Biochemist: The target is a colicin D immunity protein domain-containing protein from Nitrospira sp.

Target sequence: MNYRTQLMKRIEALLSGQCSVEEFRENYYYYFLEEVPDDALDDDELYFFGDIQEMLDQTADDLDEEHRKHGWMSNEEYIAWVRKDLEAFLMGKYDPSGKEK

Starting nanobody, numbered sequentially rather than by an antibody scheme: DVQLVESGGGLVQAGGSLGLSCAASGTDSFLYIMGWYRQAPGKQREMVATSVLEWRTKYADSAKGRFTISRDNAKNTVYLQMNSLKPEDTAVYYCNYIDAALSPDEGNYWGQGTQVTVSS

In silico complex, binder last:
């Protein structure tokens, strides 16, 4: 079982529009917490996938001003944030020379 | 197994232009990074331009304003248009493909390289 690949495929489905944020909450959030062993991921991966999971707790479709002051985001903003977070993770993970740990 | 086919290299005069292309086959994932790297004799391989996923591009400072990376996702093909070429751009240019759903050791592929030579 390759848990990293399964997590990435769920993120891919979200970013491609194949699933909604609500479907992603059902399919990714609980998968990461309940199915993925902590030792299946390296530290950078655990942080990245965990960050994706944790931000869902501060994501809602209909936000008031108080939520916005505390860093909550809409579903659309969440998807855009995930794209940027994934880009940063990938840019940091892969060496330009093509060799990595 | 991903296969990369590079084309478009060659000899060009300073100030001229070349277009490179790289087609990836053997994959059905769209969660990938493609880009161009180059290596001049006696130097380390360096990034020239990358297309990160479908949404972002990055350029080396030496390439900005002269080189343009573009992407045809239907063909899994990345292009590098190189304008205003200088002798310093002489290098072997390598296509890189990274399947972001796989581990770095399993999903990182390189082309064989295509020579670009810019004469003064």
């Amino acid at each position: 079982m390759n848990y990293r690949t399964q997590l990435m495929k769920r993120i891919e489905a979200l970013l491609s529009g194949q699933c909604s944020v609500e479907e992603f909450r059902e399919n990714y959030y609980y998968y990461f917490l309940e199915e993925v062993p902590d030792d299946a991921l390296d530290d950078d991966e655990l942080y990245f996938f965990g960050d994706i999971q944790e931000m869902l707790d501060q994501t809602a479709d209909d936000l008031d001003e108080e939520h916005r002051k505390h860093g909550w985001m809409s579903n659309e903003e969440y998807i855009a944030w995930v794209r940027k977070d994934l880009e940063a993770f990938l840019m940091g993970k892969y060496d330009p020379s093509g060799k990595e740990k | 197994d991903v296969q990369l086919v590079e084309s478009g290299g060659g000899l060009v005069q300073a100030g001229g232009s070349l277009g490179l292309s790289c087609a990836a086959s053997g994959t059905d994932s769209f969660l990938y990074i493609m880009g161009w790297y180059r290596q001049a004799p006696g130097k380390q391989r360096e990034m020239v331009a990358t297309s990160v996923l479908e949404w972002r591009t990055k350029y080396a400072d030496s390439a900005k304003g002269r080189f343009t990376i573009s992407r045809d996702n239907a063909k899994n093909t990345v292009y590098l248009q190189m304008n205003s070429l200088k002798p310093e751009d002489t290098a072997v240019y390598y296509c890189n493909y990274i399947d972001a759903a796989l581990s770095p050791d399993e999903g990182n592929y390189w082309g064989q390289g295509t020579q670009v030579t810019v004469s003064s």

Structural biologist: Every structure and every effect on binding here is predicted, not measured.

Biochemist: The first trial swaps serine 103 to aspartate and proline 104 to valine in the binder's CDR3. Is that expected to increase affinity?

Structural biologist: No, little change is expected. Neither version has a reliable placement on the target, so there are no contacts to compare. The starting design remains the template, the best so far, on which each trial builds.

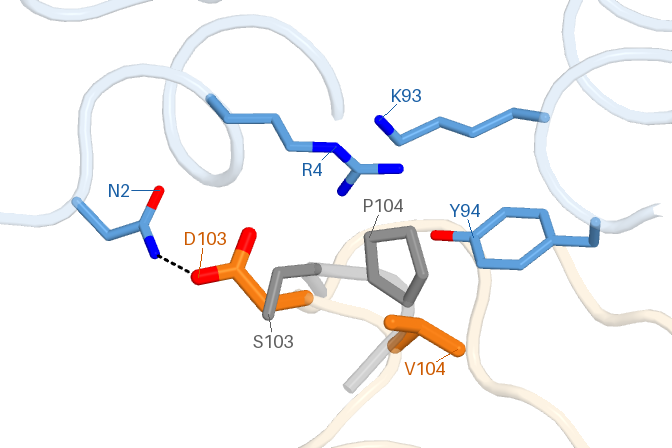
Serine 103 to aspartate and proline 104 to valine near target Arg4, Lys93 and Tyr94, with old side chains gray, new ones orange and target residues blue. These views use one predicted model apiece and draw its polar contacts as dashes; the text counts only contacts that most of the models share.

Biochemist: Do alanine 100 to lysine and aspartate 105 to tryptophan, also in CDR3, undermine the template?

Structural biologist: Yes, predicted binding weakens, so we drop them. Both side chains grow and the loop becomes more positive, but the docking is too uncertain to blame either.

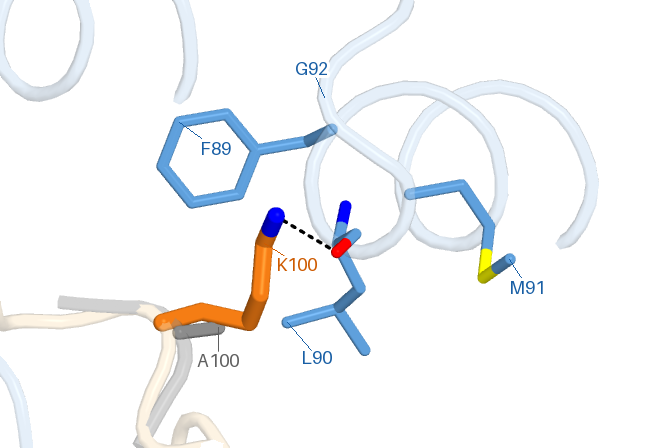
Alanine 100 to lysine near target Phe89, Leu90 and Met91, with the old binder overlaid on the new pose.

Biochemist: Would isoleucine 33 to threonine in CDR1, with arginine 56 to leucine in CDR2, strengthen the grip?

Structural biologist: No, the modelled grip weakens, and neither is kept. One swap adds a hydroxyl and the other removes a charge, but no dependable contacts explain the loss.

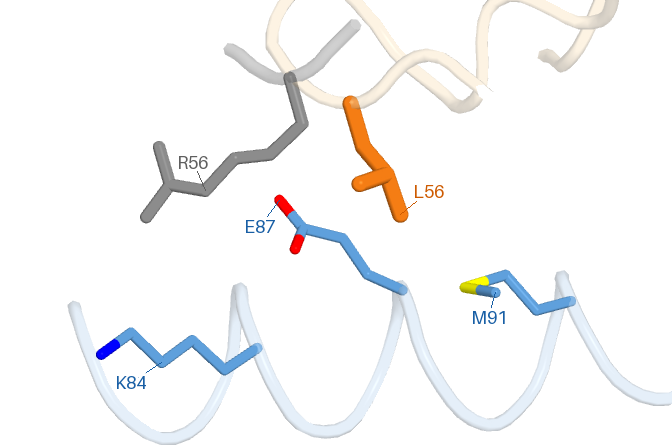
Arginine 56 to leucine near target Lys84, Glu87 and Met91.

Biochemist: Is isoleucine 98 to phenylalanine, in CDR3, expected to raise affinity?

Structural biologist: No, it should stay about level. Trading a branched side chain for an aromatic ring leaves the binder's position unresolved, and the template stands.

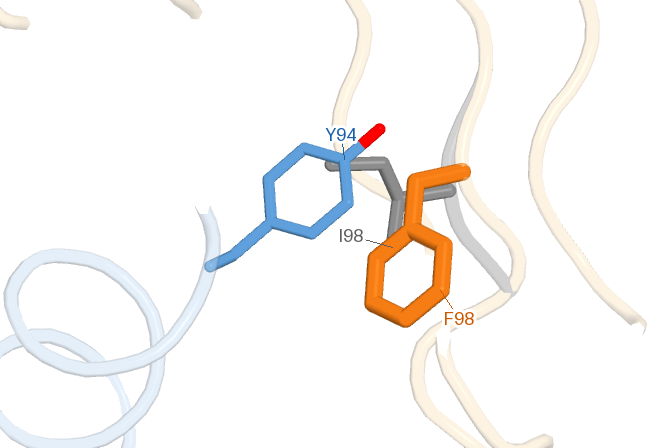
Isoleucine 98 to phenylalanine near target Tyr94.

Biochemist: Do leucine 53 to valine in CDR2 and leucine 102 to glycine in CDR3 set the template back?

Structural biologist: Yes, binding is predicted to suffer, so both leucines stay. Each swap removes hydrophobic surface, and glycine can loosen a loop, but without a trustworthy pose those are only guesses.

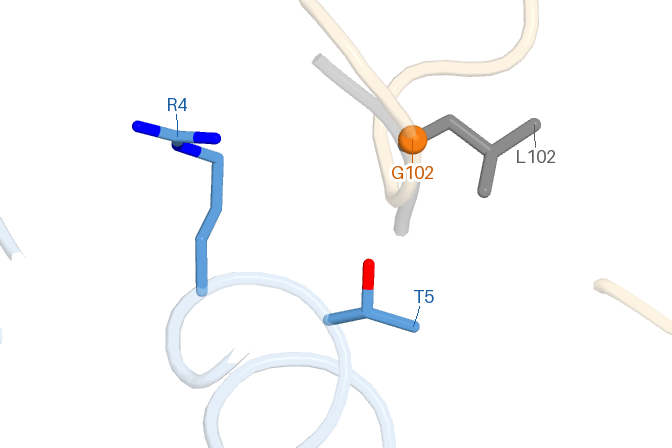
Leucine 102 to glycine near target Arg4 and Thr5.

Biochemist: Would lysine 58 to leucine in CDR2, with serine 103 to threonine, tighten the hold?

Structural biologist: Yes, the predicted hold tightens, and a credible pose appears. Leu58 rests against the target's Met91, in a helix, and Pro96, in the loop beyond. Thr103 only grazes target Asn2, Arg4 and Thr5. That greasy patch plausibly suits leucine better than charged lysine, though the swaps aren't separated. Both enter the template.

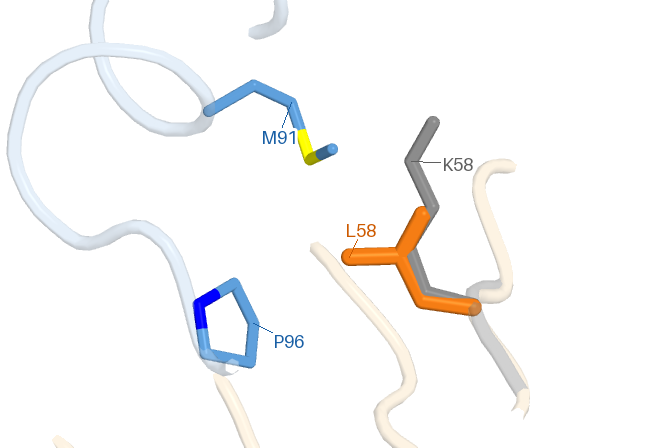
Lysine 58 to leucine near target Met91 and Pro96, with the old binder overlaid on the new pose.

Biochemist: Should we expect higher affinity from tryptophan 55 to asparagine, in CDR2?

Structural biologist: No, essentially no change is expected. The tryptophan only brushes target Glu87, and the asparagine brushes Arg83 and Glu87. The large ring apparently contributes little in this setting. The template keeps Trp55.

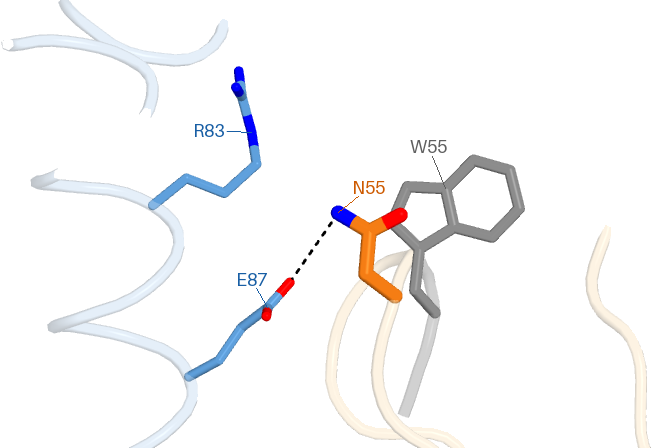
Tryptophan 55 to asparagine near target Arg83 and Glu87.

Biochemist: Does alanine 100 to methionine undermine what the template does well?

Structural biologist: Yes, predicted binding falls. The binder's Ala100 lies against target Leu90 while its backbone hydrogen-bonds to target Arg4, bridging two helices. With methionine, the pose becomes uncertain again. I suspect there is little room here, which would also fit the earlier pair containing lysine. Alanine stays.

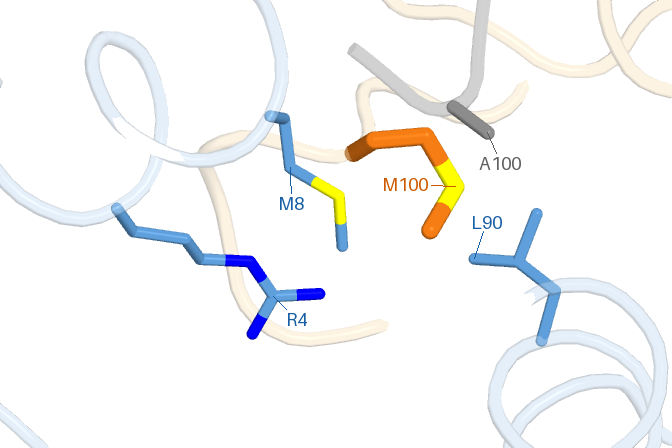
Alanine 100 to methionine near target Arg4, Met8 and Leu90.

Biochemist: Would alanine 101 to leucine, with threonine 103 back to serine, strengthen the grip of CDR3?

Structural biologist: Yes, the modelled grip is stronger. Ala101 meets only target Lys9. Leu101 covers both Met8 and Lys9, and its backbone hydrogen-bonds to Arg4 and Thr5 on the same helix. The binder's Pro104 also settles against target Lys93, while residue 103 makes only glancing contact either way. The contacts suggest leucine matters more, perhaps by covering methionine and the hydrocarbon stem of lysine, but that is an inference. Both carry forward.

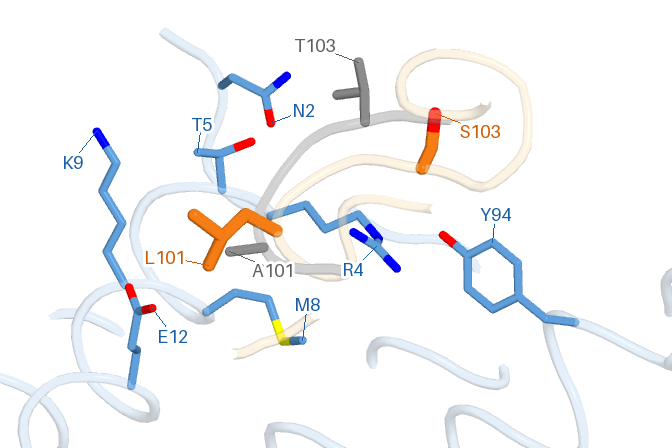
Alanine 101 to leucine and threonine 103 to serine near target Arg4, Thr5, Met8, Lys9 and Tyr94.

Biochemist: Are arginine 56 to valine in CDR2 and aspartate 99 to serine in CDR3 expected to increase affinity?

Structural biologist: Yes, an increase is expected, and both join the template. Valine sits against target Glu87, as arginine did. Asp99 skims target Tyr94, whereas Ser99 has no consistent partner.

The larger changes lie elsewhere. The binder's Leu31 moves from target Leu86 to Met8, and its Trp55 now leans on Glu87. Leu101 loses its hydrogen bond to target Arg4 but gains one with the backbone of Thr5. Shedding two charges may let the loops settle differently, though the contacts don't single out either swap.

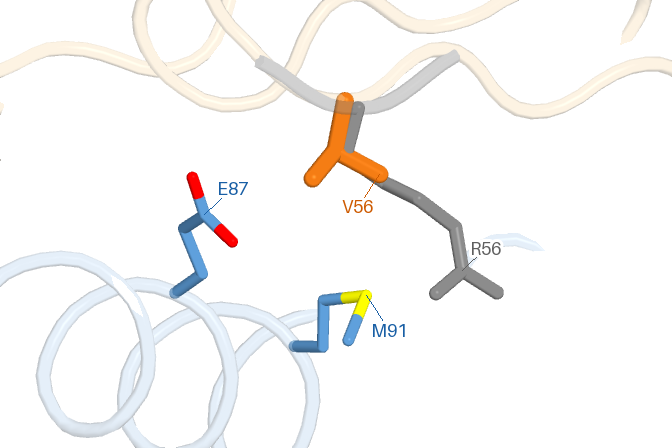
Arginine 56 to valine near target Glu87 and Met91.

Biochemist: Do leucine 101 to glutamine and serine 103 to threonine undercut the template?

Structural biologist: Yes, the prediction worsens, so we discard them. Gln101 contacts target Thr5 and Met8 and gains a hydrogen bond to Glu12. But it gives up leucine's contact with Lys9 and the backbone-to-backbone bond with Thr5, and the binder's Leu31 leaves Met8. Residue 103 remains marginal. The new polar contact seems not to repay what is lost.

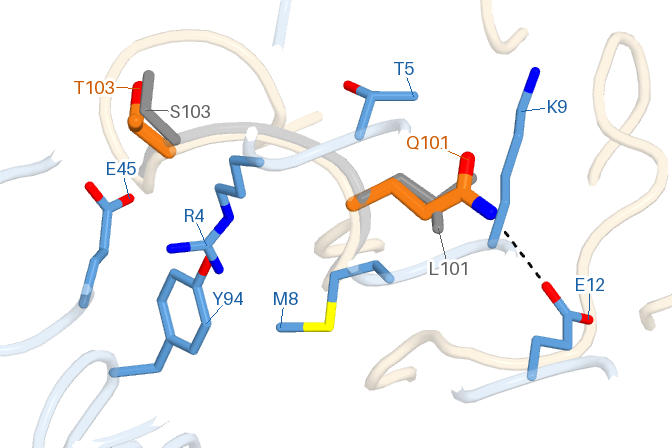
Leucine 101 to glutamine and serine 103 to threonine near target Arg4, Thr5, Met8, Lys9, Glu12 and Tyr94.

Biochemist: Would isoleucine 33 to tyrosine give a firmer hold?

Structural biologist: Yes, a firmer hold is predicted, and this swap comes alone, so it earns the credit. Isoleucine lies against target Tyr94. Tyrosine keeps that contact, adds Leu90 and hydrogen-bonds to the backbone of Leu90. A ring tipped with a hydroxyl can serve both a hydrophobic surface and an exposed backbone group.

Its neighbors engage too: the binder's Thr50 hydrogen-bonds to Tyr94, Val56 reaches Met91, and Leu58 reaches Tyr94. Tyr33 goes into the template.

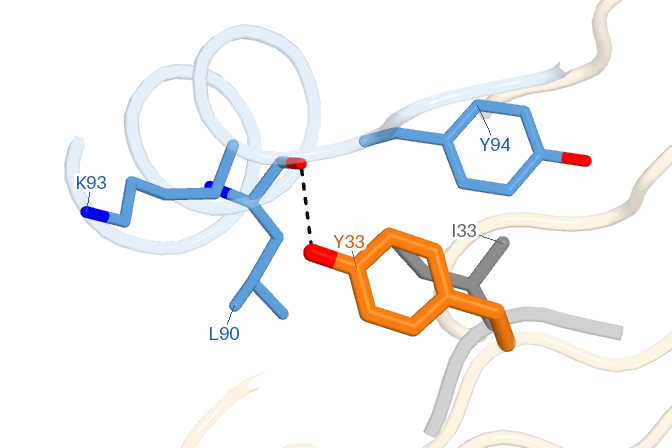
Isoleucine 33 to tyrosine near target Leu90, Lys93 and Tyr94.

Biochemist: Is affinity expected to rise with threonine 50 to serine and leucine 53 to methionine, both in CDR2?

Structural biologist: No, a large drop is expected, and the template stays. Ser50 keeps threonine's packing and hydrogen bond with target Tyr94. Leu53 spans target Leu86 and Leu90, but methionine reaches only Leu90. The binder's Leu101 also loses its backbone-to-backbone bond with target Thr5. Branched leucine may fit that helix better, although these modest changes don't fully explain so large a loss.

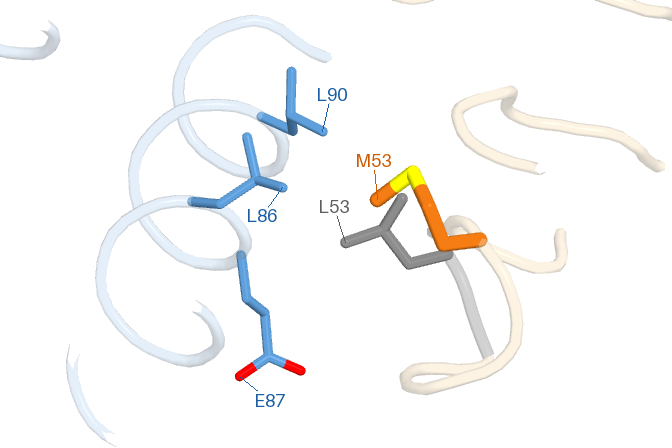
Leucine 53 to methionine near target Leu86, Glu87 and Leu90.

Biochemist: Do tyrosine 33 back to isoleucine and leucine 101 to tyrosine undermine the template?

Structural biologist: Yes, severely, according to the prediction, so neither is kept. Ile33 still touches target Leu90 but loses the hydrogen bond and the contact with Tyr94. The binder's Tyr37 and Thr50 lose their hydrogen bonds to Tyr94 too.

Tyr101 spreads over target Thr5, Met8, Lys9 and Glu12 and hydrogen-bonds to Glu12, but like glutamine it forfeits the backbone-to-backbone bond with Thr5. There are gains elsewhere, including binder Phe30 against target Leu15 and a bond from the Ser99 backbone to Tyr94. They apparently can't replace the disrupted network.

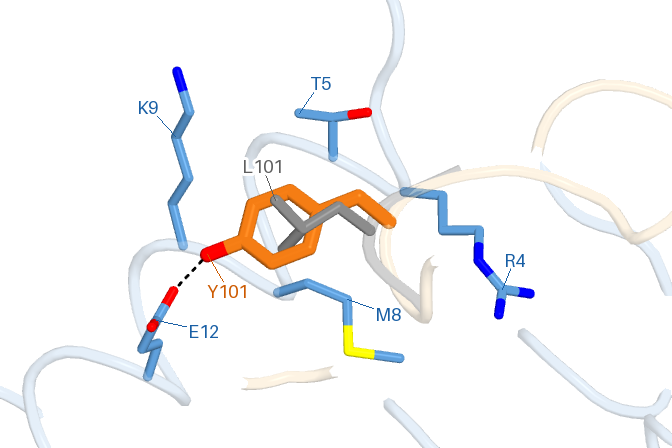
Leucine 101 to tyrosine near target Arg4, Thr5, Met8, Lys9 and Glu12.

Biochemist: Would valine 52 to aspartate, in CDR2, strengthen the grip?

Structural biologist: No, the modelled grip is far weaker. Val52 nestles against target Leu90 and Met91, and with aspartate no reliable pose remains. Stripping water from a carboxylate to press it against hydrophobic side chains is costly, and the target's nearby Glu87 may repel it as well. Valine stays.

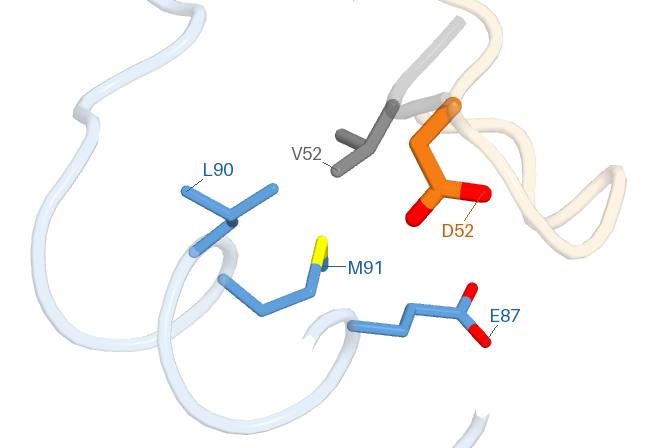
Valine 52 to aspartate near target Glu87, Leu90 and Met91.

Biochemist: Are tyrosine 33 to isoleucine and leucine 58 to isoleucine expected to improve affinity?

Structural biologist: No, a decrease is expected, so the template holds. Ile33 touches target Leu90 and Tyr94 but lacks the hydrogen bond to Leu90. Ile58 keeps Met91 and loses Tyr94. Binder Phe30 again picks up target Leu15, without rescuing the design. The result fits the earlier gain from Tyr33, leaving the share of Ile58 uncertain.

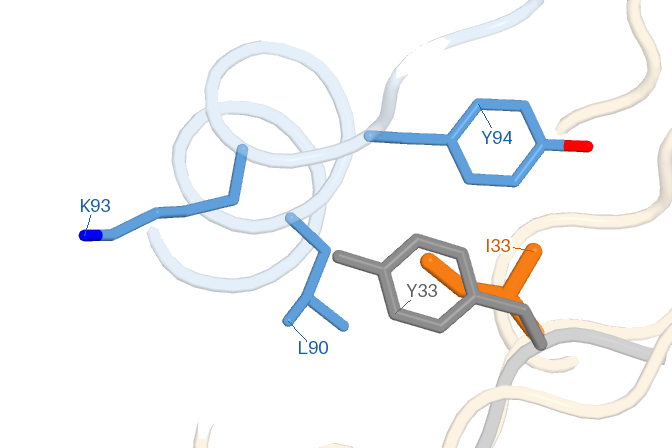
Tyrosine 33 to isoleucine near target Leu90, Lys93 and Tyr94.

Biochemist: Which design comes out best overall?

Structural biologist: The template carrying Tyr33, Val56, Leu58, Ser99 and Leu101, with position 103 back at serine. It is predicted to bind far better than the start, and its modelled interface is confident.

Its sequence: DVQLVESGGGLVQAGGSLGLSCAASGTDSFLYYMGWYRQAPGKQREMVATSVLEWVTLYADSAKGRFTISRDNAKNTVYLQMNSLKPEDTAVYYCNYISALLSPDEGNYWGQGTQVTVSS

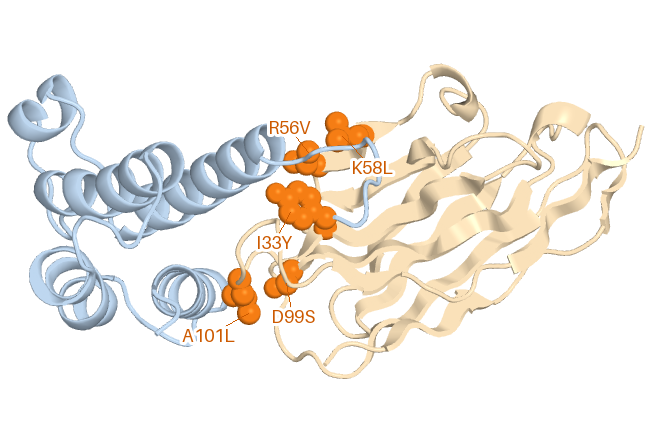
The final complex, with the target pale blue, the binder pale orange and side chains that differ from the start as orange spheres.

Biochemist: So what does this target want from a binder?

Structural biologist: The predictions favor hydrophobic cover over target Leu86, Leu90, Met91 and Tyr94, supplied by the binder's Val52, Leu53, Val56 and Leu58. They favor tyrosine at binder position 33, which both packs and bonds to the target backbone, with Thr50 and framework Tyr37 hydrogen-bonding to target Tyr94.

On the helix running from target Arg4 to Glu12, they favor a small residue at binder position 100 and leucine at 101, with the backbone of 100 to 102 bonding to Arg4 and Thr5. The binder's Ser29 and Phe30 hydrogen-bond to Glu12, and Leu31 covers Met8. Framework Tyr37, Met47 and Trp110 meet the target's tail loop, and binder Arg45 forms a salt bridge with target Glu100, though no trial swaps those residues. Binder positions 55 and 103 look less demanding.

The predictions disfavor a negative charge at binder position 52, bulk at 100 and giving up Tyr33. From paired swaps, and so less certainly, they also disfavor replacing Leu53, or trading the fit of Leu101 for an extra hydrogen bond to target Glu12.